A minibinder against ribonuclease VapC

A proline in a surface loop of ribonuclease VapC from Cellulomonas marks this site, with both helices of the starting binder resting against it. Nearby lie histidines, a largely nonpolar helical face and a second loop bearing glutamines and a serine. Every structure here is a model, and every effect on binding is calculated rather than measured.

The target sequence: MTTTDPLWLLDVNVLMALAHPSHVHHGAAHAWFATVTAFATTALTETGLLRLSMNPAVTGQQISPSAALGLLSAIRALPAHRSVSDGASLAAPAIISTPAGYKQVTDLHLVNLAATSDAVLVTFDSRLANALHPDDRRHVHVLSPVAP

The starting binder, 64 residues long: SRIELRLEYLAVEYNLVQVMLDDLEGRLAAGEERERGAIEAQIAFLRRHRETIRRAYEATARLQ

Folding the sequences together gives this model.
């Protein structure tokens, strides 16, 4: 076993930052990504990338469905990419944290999936990490929003 | 190797920019008038960013 880096499960906001050069966190995402030896996506985060990339209210300009699929395909083509099957359930969780309301359910699902997949969820959203039970925070890595 | 991995990441970033450029350039060719100025500005930005990536790739490749 030569790897000391975890498997990084990328939250949708990280995927968006990597894929879109005009994203406010683009530089920070790529600076961090250059150090990564293994990362993962799952159906939920891939679907999020597609939906948000086609939404001009999010991206500032609309791109076609084929361009959005091209972005996803390019990310999946990296040798460091792994697919994580979404077999986790909050009905039988590996994490202690529970959702405070409907707005946290997707975030907690991804934390739980990371915990059950020997991965760490990577996000720009510090509020996600701050809302977790302290013992669950090891399953999340919050990226700095400022690139050097 | 680590240098090879960085070259692959730079190549992916280049390809992501190219996918977006192809899409935007296609919209101009199809005659999209309402957003033409904004699309042209974004194309110019993306072309400058692509050049930055190309230069980083060449610099990284010299380290092998």
């Amino acid at each position: 076993m030569t790897t000391t880096d975890p498997l990084w499960l990328l939250d949708v906001n990280v995927l968006m930052a990597l894929a879109h050069p005009s994203h406010v966190h683009h530089g920070a995402a790529h600076a961090w990504f250059a150090t990564v030896t293994a990362f993962a996506t799952t159906a939920l985060t891939e679907t999020g990338l597609l939906r948000l990339s086609m939404n001009p209210a999010v991206t500032g300009q609309q791109i076609s469905p084929s361009a959005a699929l091209g972005l996803l395909s390019a990310i999946r083509a990296l040798p460091a990419h792994r697919s994580v099957s979404d077999g986790a359930s909050l009905a039988a969780p590996a994490i202690i944290s529970t959702p405070a309301g409907y707005k946290q359910v997707t975030d907690l699902h991804l934390v739980n999936l990371a915990a059950t997949s020997d991965a760490v969820l990577v996000t720009f959203d510090s509020r996600l990490a701050n809302a977790l039970h302290p013992d669950d925070r090891r399953h999340v890595h919050v990226l700095s929003p400022v690139a050097p | 190797s680590r240098i090879e991995l960085r070259l692959e990441y730079l190549a992916v970033e280049y390809n992501l920019v190219q996918v977006m450029l192809d899409d935007l350039e296609g919209r101009l060719a199809a005659g999209e008038e309402r957003e033409r100025g904004a699309i042209e500005a974004q194309i110019a930005f993306l072309r400058r960013h692509r050049e930055t990536i190309r230069r980083a790739y060449e610099a990284t490749a010299r380290l092998q």

Each mutant makes one edit to the template, meaning the best binder so far, and is compared with it.

D23A replaces Asp23 of the binder's first helix, which touches target Ile63, Ser64 and Ala67 and hydrogen-bonds to both the backbone and side chain of Ser64. Computed binding goes down. The mutant has no reliable pose, but alanine's methyl group cannot make those hydrogen bonds, which probably explains the loss.

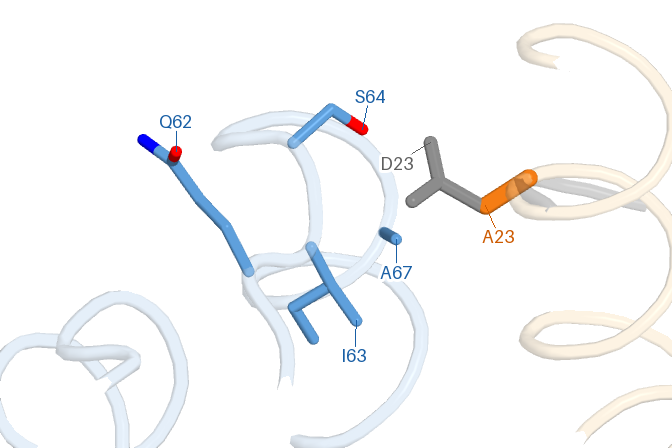
D23A laid onto the template's pose near target Gln62, Ile63, Ser64 and Ala67, with the old side chain gray, the new one orange and target residues blue. These views use one predicted model apiece and draw its polar contacts as dashes; only those that persist from model to model count as bonds in the text.

V12I adds a carbon to binder Val12, which lies against target Ala74 and Leu78. The edit is predicted to destabilize the complex. The placement of this mutant is uncertain, so we can only suspect that the spot has little spare room.

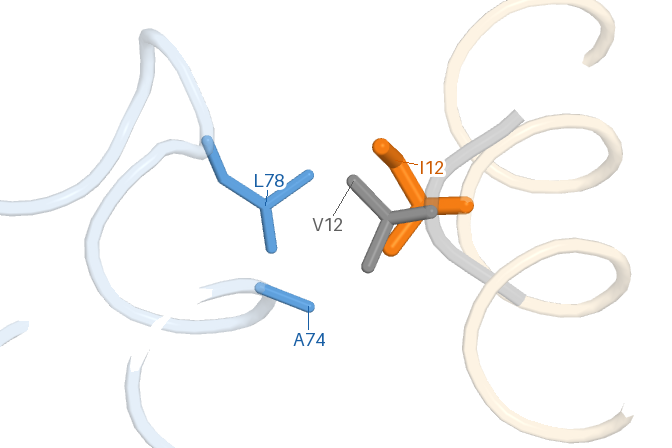
V12I beside target Ala74 and Leu78.

Binder Leu24, late in the first helix, leans on target Gln61, and L24H puts histidine there. Computed binding goes up sharply, and this mutant becomes the template. His24 hydrogen-bonds to Gln61, as binder Gln42 now does too, while binder Met20 gains contact with target Leu71. A polar ring plausibly suits the glutamine's amide better than leucine does.

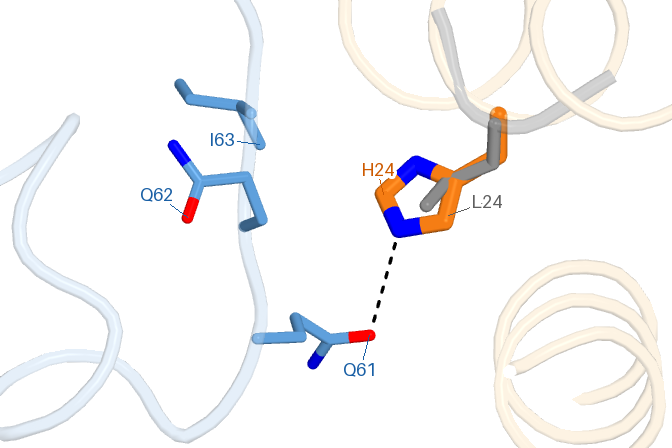
L24H with target Gln61, Gln62 and Ile63.

D23Y returns to binder Asp23, still hydrogen-bonded to target Ser64 and touching Ile63 and Ala67. The complex is predicted to be strongly destabilized, and no trustworthy pose emerges. With both a smaller and a larger replacement faring worse, the likely requirement is aspartate's compact carboxylate, well suited to accepting hydrogen bonds from a serine.

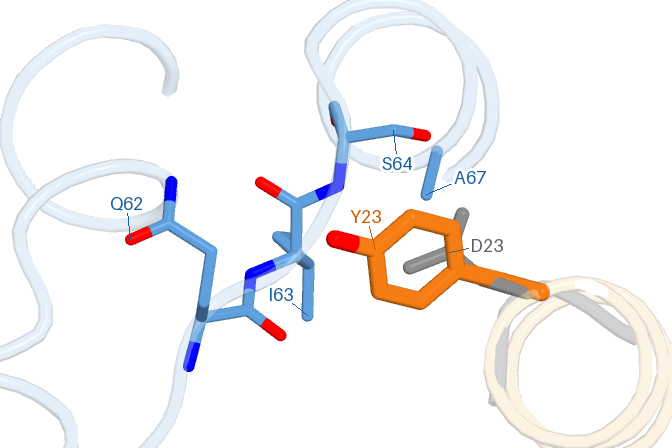
D23Y laid onto the template's pose near target Gln62, Ile63, Ser64 and Ala67.

E13Q turns an acid into an amide at binder Glu13, which hydrogen-bonds to target His26 and rests against His30. Computed binding goes down steeply. Gln13 keeps His30 but bonds to the backbone of target Leu18 instead of His26. Contacts also vanish between binder Tyr9, Asp23 and Leu46 and target Val36, Ile63 and Pro21, respectively. The histidines may favor a negatively charged partner.

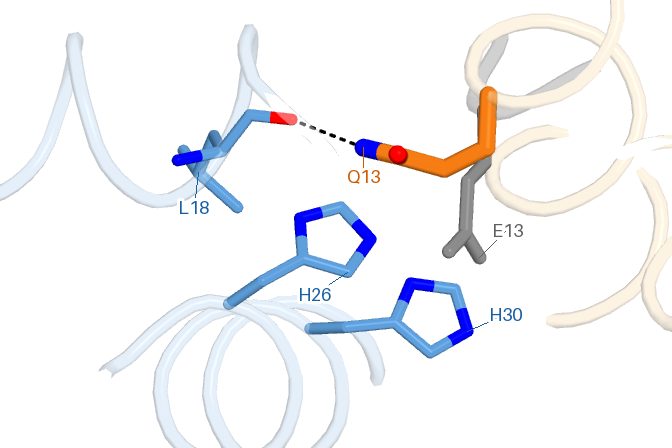
E13Q among target Leu18, His26 and His30.

On the binder's second helix, Phe45 covers target Pro21 and Ser22, and F45L exchanges it for leucine. A large drop in computed binding follows. Leu45 makes no lasting contact with the target. Aromatic rings stack well against proline, and leucine probably lacks the reach and flat face to do the same.

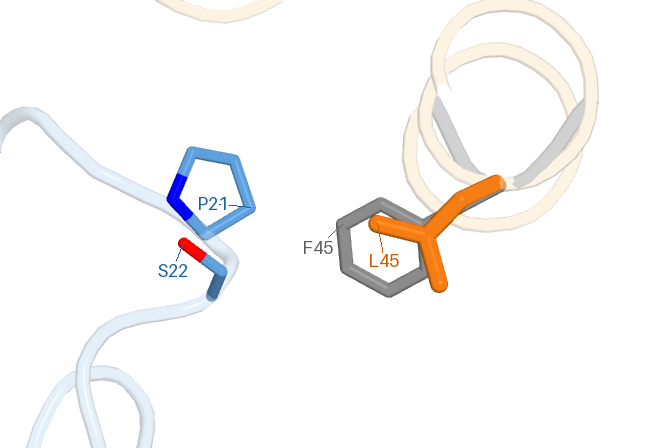
F45L near target Pro21 and Ser22.

V19Q alters binder Val19, which sits against Ala67, Gly70 and Leu71 on a target helix. This is predicted to destabilize the complex greatly. The model cannot place the mutant with any certainty, though a longer, polar side chain seems a poor match for a shallow nonpolar patch.

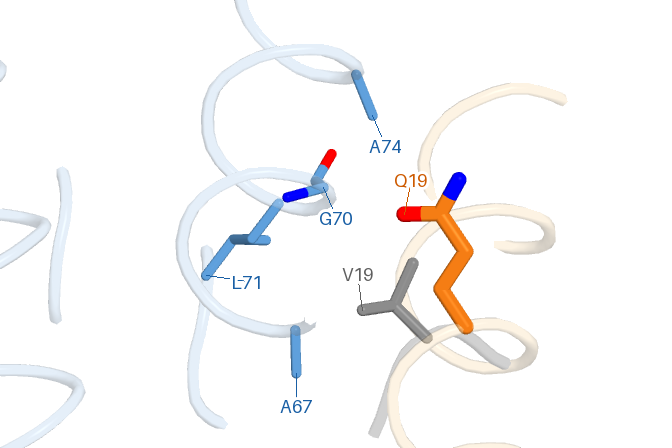
V19Q facing target Ala67, Gly70, Leu71 and Ala74.

L16K puts lysine in place of binder Leu16, which contacts target Leu71 and Ala74. Computed binding goes far down. The binder shifts, and Lys16 ends up against target Pro79. Binder Tyr9 loses target Val36 and Leu78, and binder Glu13 loses its bond to target His26. The cost of burying a charge among nonpolar residues probably drives the move.

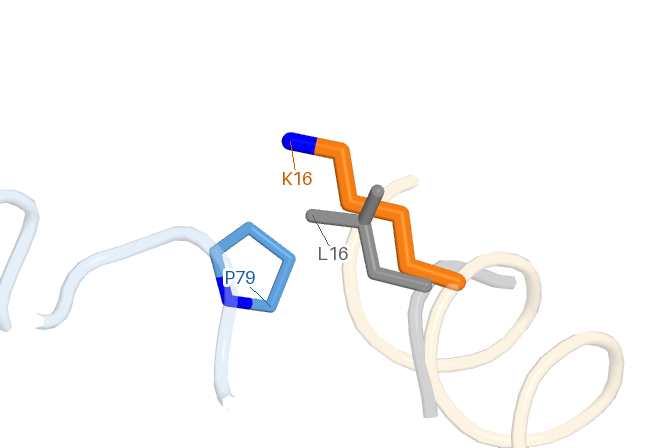
L16K with target Pro79, the old binder laid onto the new pose.

E13S shortens binder Glu13, the partner of target His26 and His30. The predicted destabilization is large. No dependable pose is available to inspect, but serine, like glutamine, lacks the negative charge, and it is probably too short to reach His26 as well.

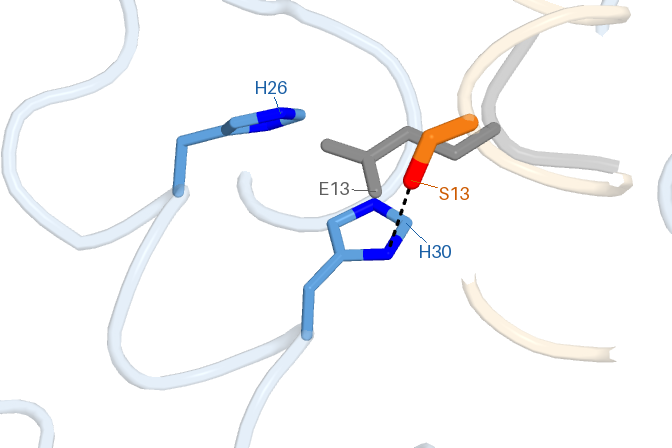
E13S near target His26 and His30.

Binder Val17 only grazes target Pro21, and V17Y gives it an aromatic ring. Computed binding goes down substantially. Tyr17 lies against Pro21 and hydrogen-bonds to target His26, but binder His49 loses its contacts with those same residues, and binder Asp23 loses target Ile63. The tyrosine seems to displace an existing partner, so its new contacts come at a price.

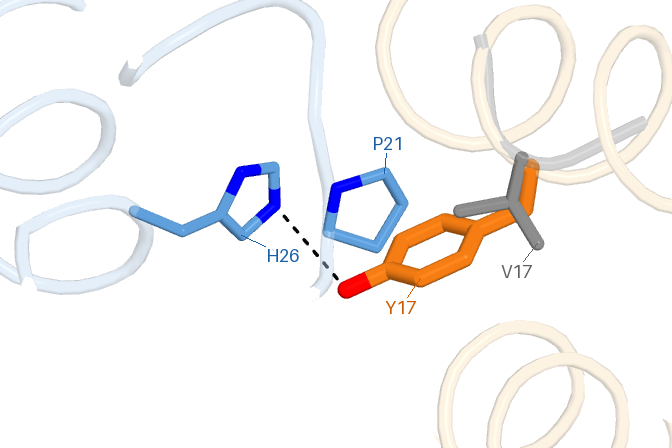
V17Y beside target Pro21 and His26.

M20L changes binder Met20, which in this template touches target Ile63 and Leu71. The edit is predicted to stabilize the complex and is carried forward. Leu20 keeps both neighbors and also meets target Pro21. Its branched, less flexible side chain may fill the space between these nonpolar residues more snugly.

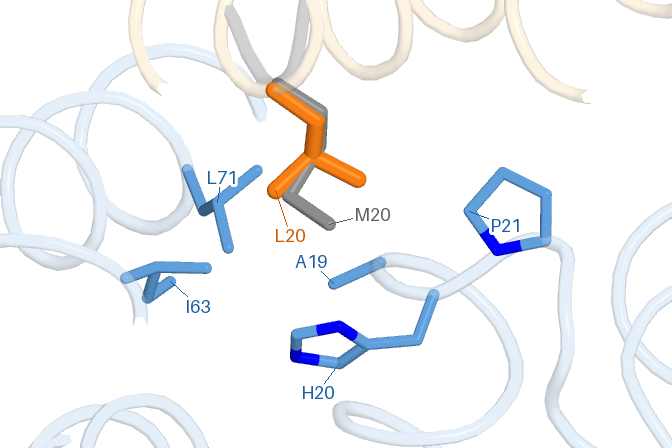
M20L among target Ala19, His20, Pro21, Ile63 and Leu71.

Q42N trims a carbon from Gln42 on the binder's second helix, currently resting against target Gln61. Computed binding is essentially unchanged, and the template keeps its glutamine. Asn42 hydrogen-bonds to Gln61, suggesting that either amide can serve here.

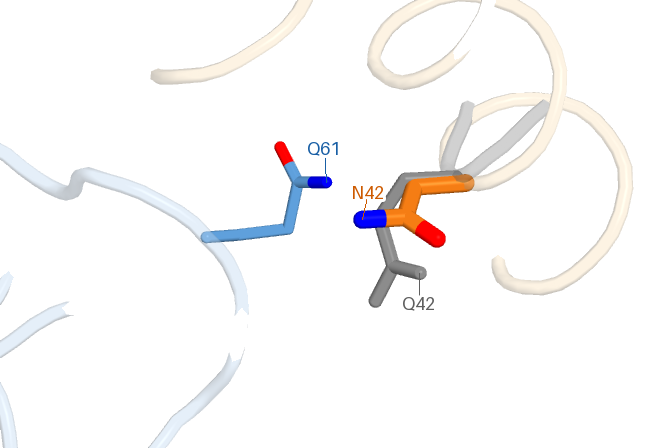
Q42N next to target Gln61.

Y9L removes the ring of binder Tyr9, which touches target Phe33, Ala34 and Leu78 and hydrogen-bonds to the backbone of Val36. Down goes computed binding, by a wide margin. Leu9 retains the nonpolar neighbors but cannot form the hydrogen bond. The hydroxyl probably matters, although this edit does not separate its role from that of the ring.

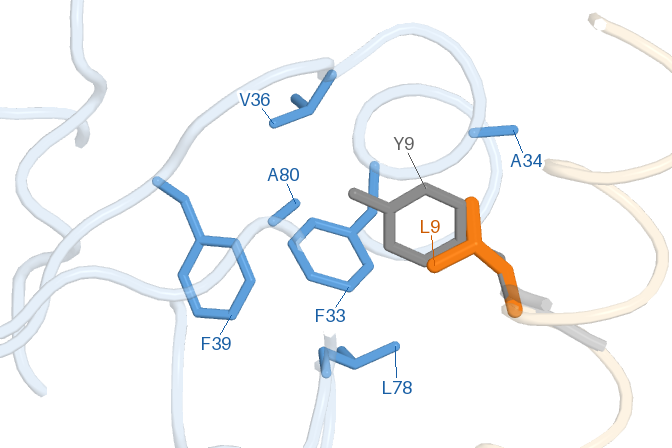
Y9L with target Phe33, Ala34, Val36, Phe39, Leu78 and Ala80.

L16F places phenylalanine at binder Leu16, next to target Leu71 and Ala74. The complex is predicted to be heavily destabilized. Yet Phe16 keeps those neighbors and adds target Leu18, Ala19, His30 and Ile75. The contacts alone do not explain the loss; perhaps the rigid ring crowds the pocket.

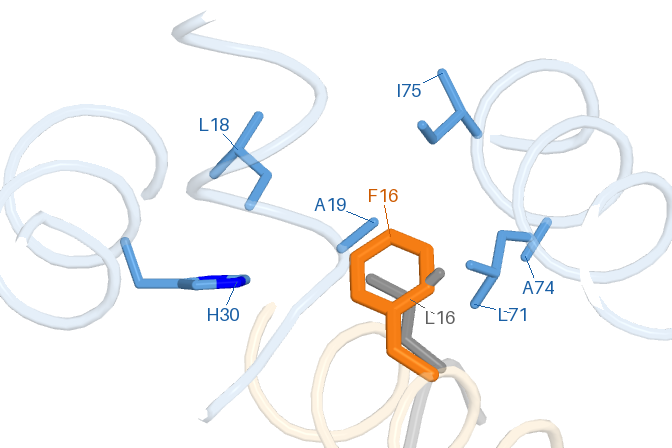
L16F among target Leu18, Ala19, His30, Leu71, Ala74 and Ile75.

L16M offers methionine at the same binder position, where leucine meets target Leu71 and Ala74. Computed binding goes up, making this mutant the template. Met16 holds those contacts and extends to target Ala19 and Ile75. Taken with lysine and phenylalanine, this suggests a pocket that rewards extra reach if the side chain is uncharged, slender and flexible.

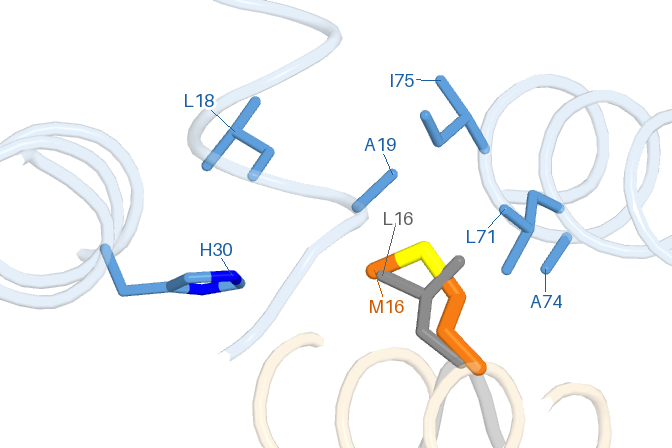
L16M among target Leu18, Ala19, His30, Leu71, Ala74 and Ile75.

A38R introduces a long, charged side chain at Ala38 of the binder's second helix, which just brushes target Gln61. Computed binding stays about level, and the edit is not kept. Arg38 finds no persistent partner on the target, so it probably remains in solvent.

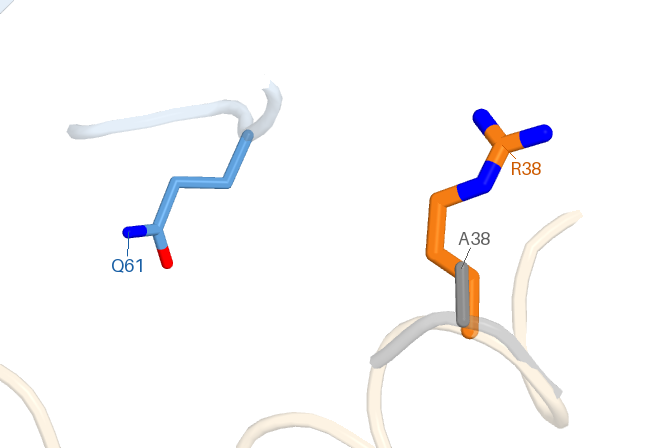
A38R near target Gln61.

A38L swaps the same binder alanine, at the fringe of target Gln61, for leucine. Again computed binding hardly moves, and the template stands. Leu38 merely skims target Gly60. This position appears too peripheral for either charge or nonpolar bulk to count.

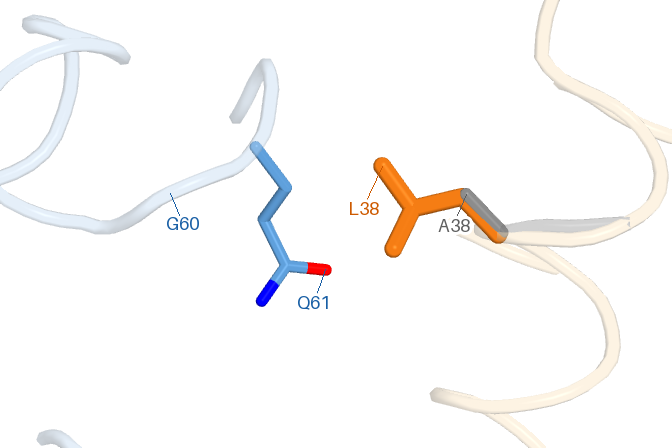
A38L near target Gly60 and Gln61.

R27Y replaces Arg27 of the binder's first helix, which lies along target Gln62 and hydrogen-bonds to its backbone. The predicted stability of the complex is much the same, so arginine stays. Tyr27 gives up the hydrogen bond but rests against target Gln62 and Ser64, which may be an even trade.

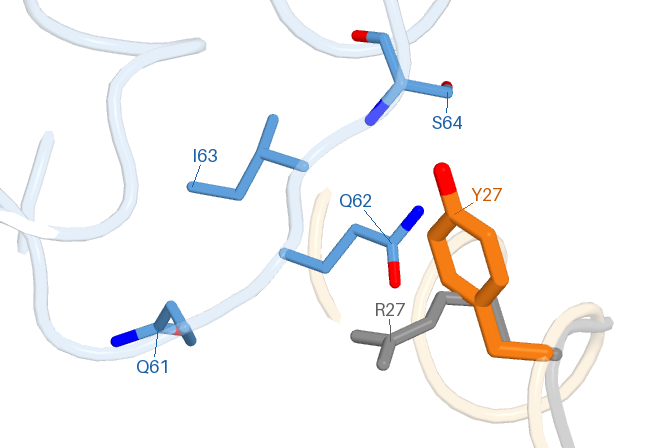
R27Y with target Gln61, Gln62, Ile63 and Ser64.

The best design overall carries L24H, M20L and L16M. Its computed binding is far above that of the starting binder, and its interface is modelled with confidence.

The final sequence: SRIELRLEYLAVEYNMVQVLLDDHEGRLAAGEERERGAIEAQIAFLRRHRETIRRAYEATARLQ

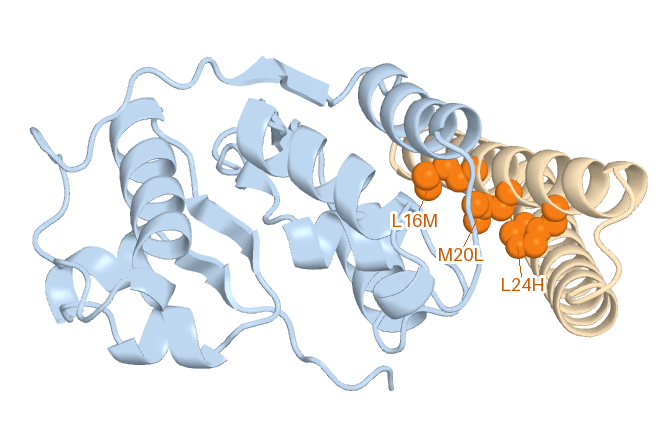
The whole final complex, with the target pale blue, the binder pale orange and the side chains that differ from the start as orange spheres.

The predictions favor a binder whose first helix lays closely fitted nonpolar side chains along the target surface from Ala67 to Leu78. That means valines at binder positions 12 and 19, a flexible methionine at 16 reaching target Ala19 and Ile75, and leucine at 20 between target Pro21, Ile63 and Leu71. On the second helix, they favor the aromatic Phe45 over target Pro21, which binder Leu46 and His49 also touch.

Around this core, the models prefer specific polar partners: binder Tyr9 for the backbone of target Val36, binder Glu13 for target His26, and binder Asp23 for target Ser64. Histidine at binder position 24, beside target Gln61, brings the largest predicted gain, though the final model shows simple contact there without the earlier hydrogen bond. Binder positions 27, 38 and 42 tolerate the replacements tried.

The predictions argue against removing either of those acids, or trading the binder's rings at 9 and 45 for leucine. They also disfavor lysine or phenylalanine at binder position 16, glutamine at 19, extra bulk at 12, and a large ring at 17 that competes with binder His49. On this target, extra contacts appear to help only when the side chain fits and leaves its neighbors' interactions intact.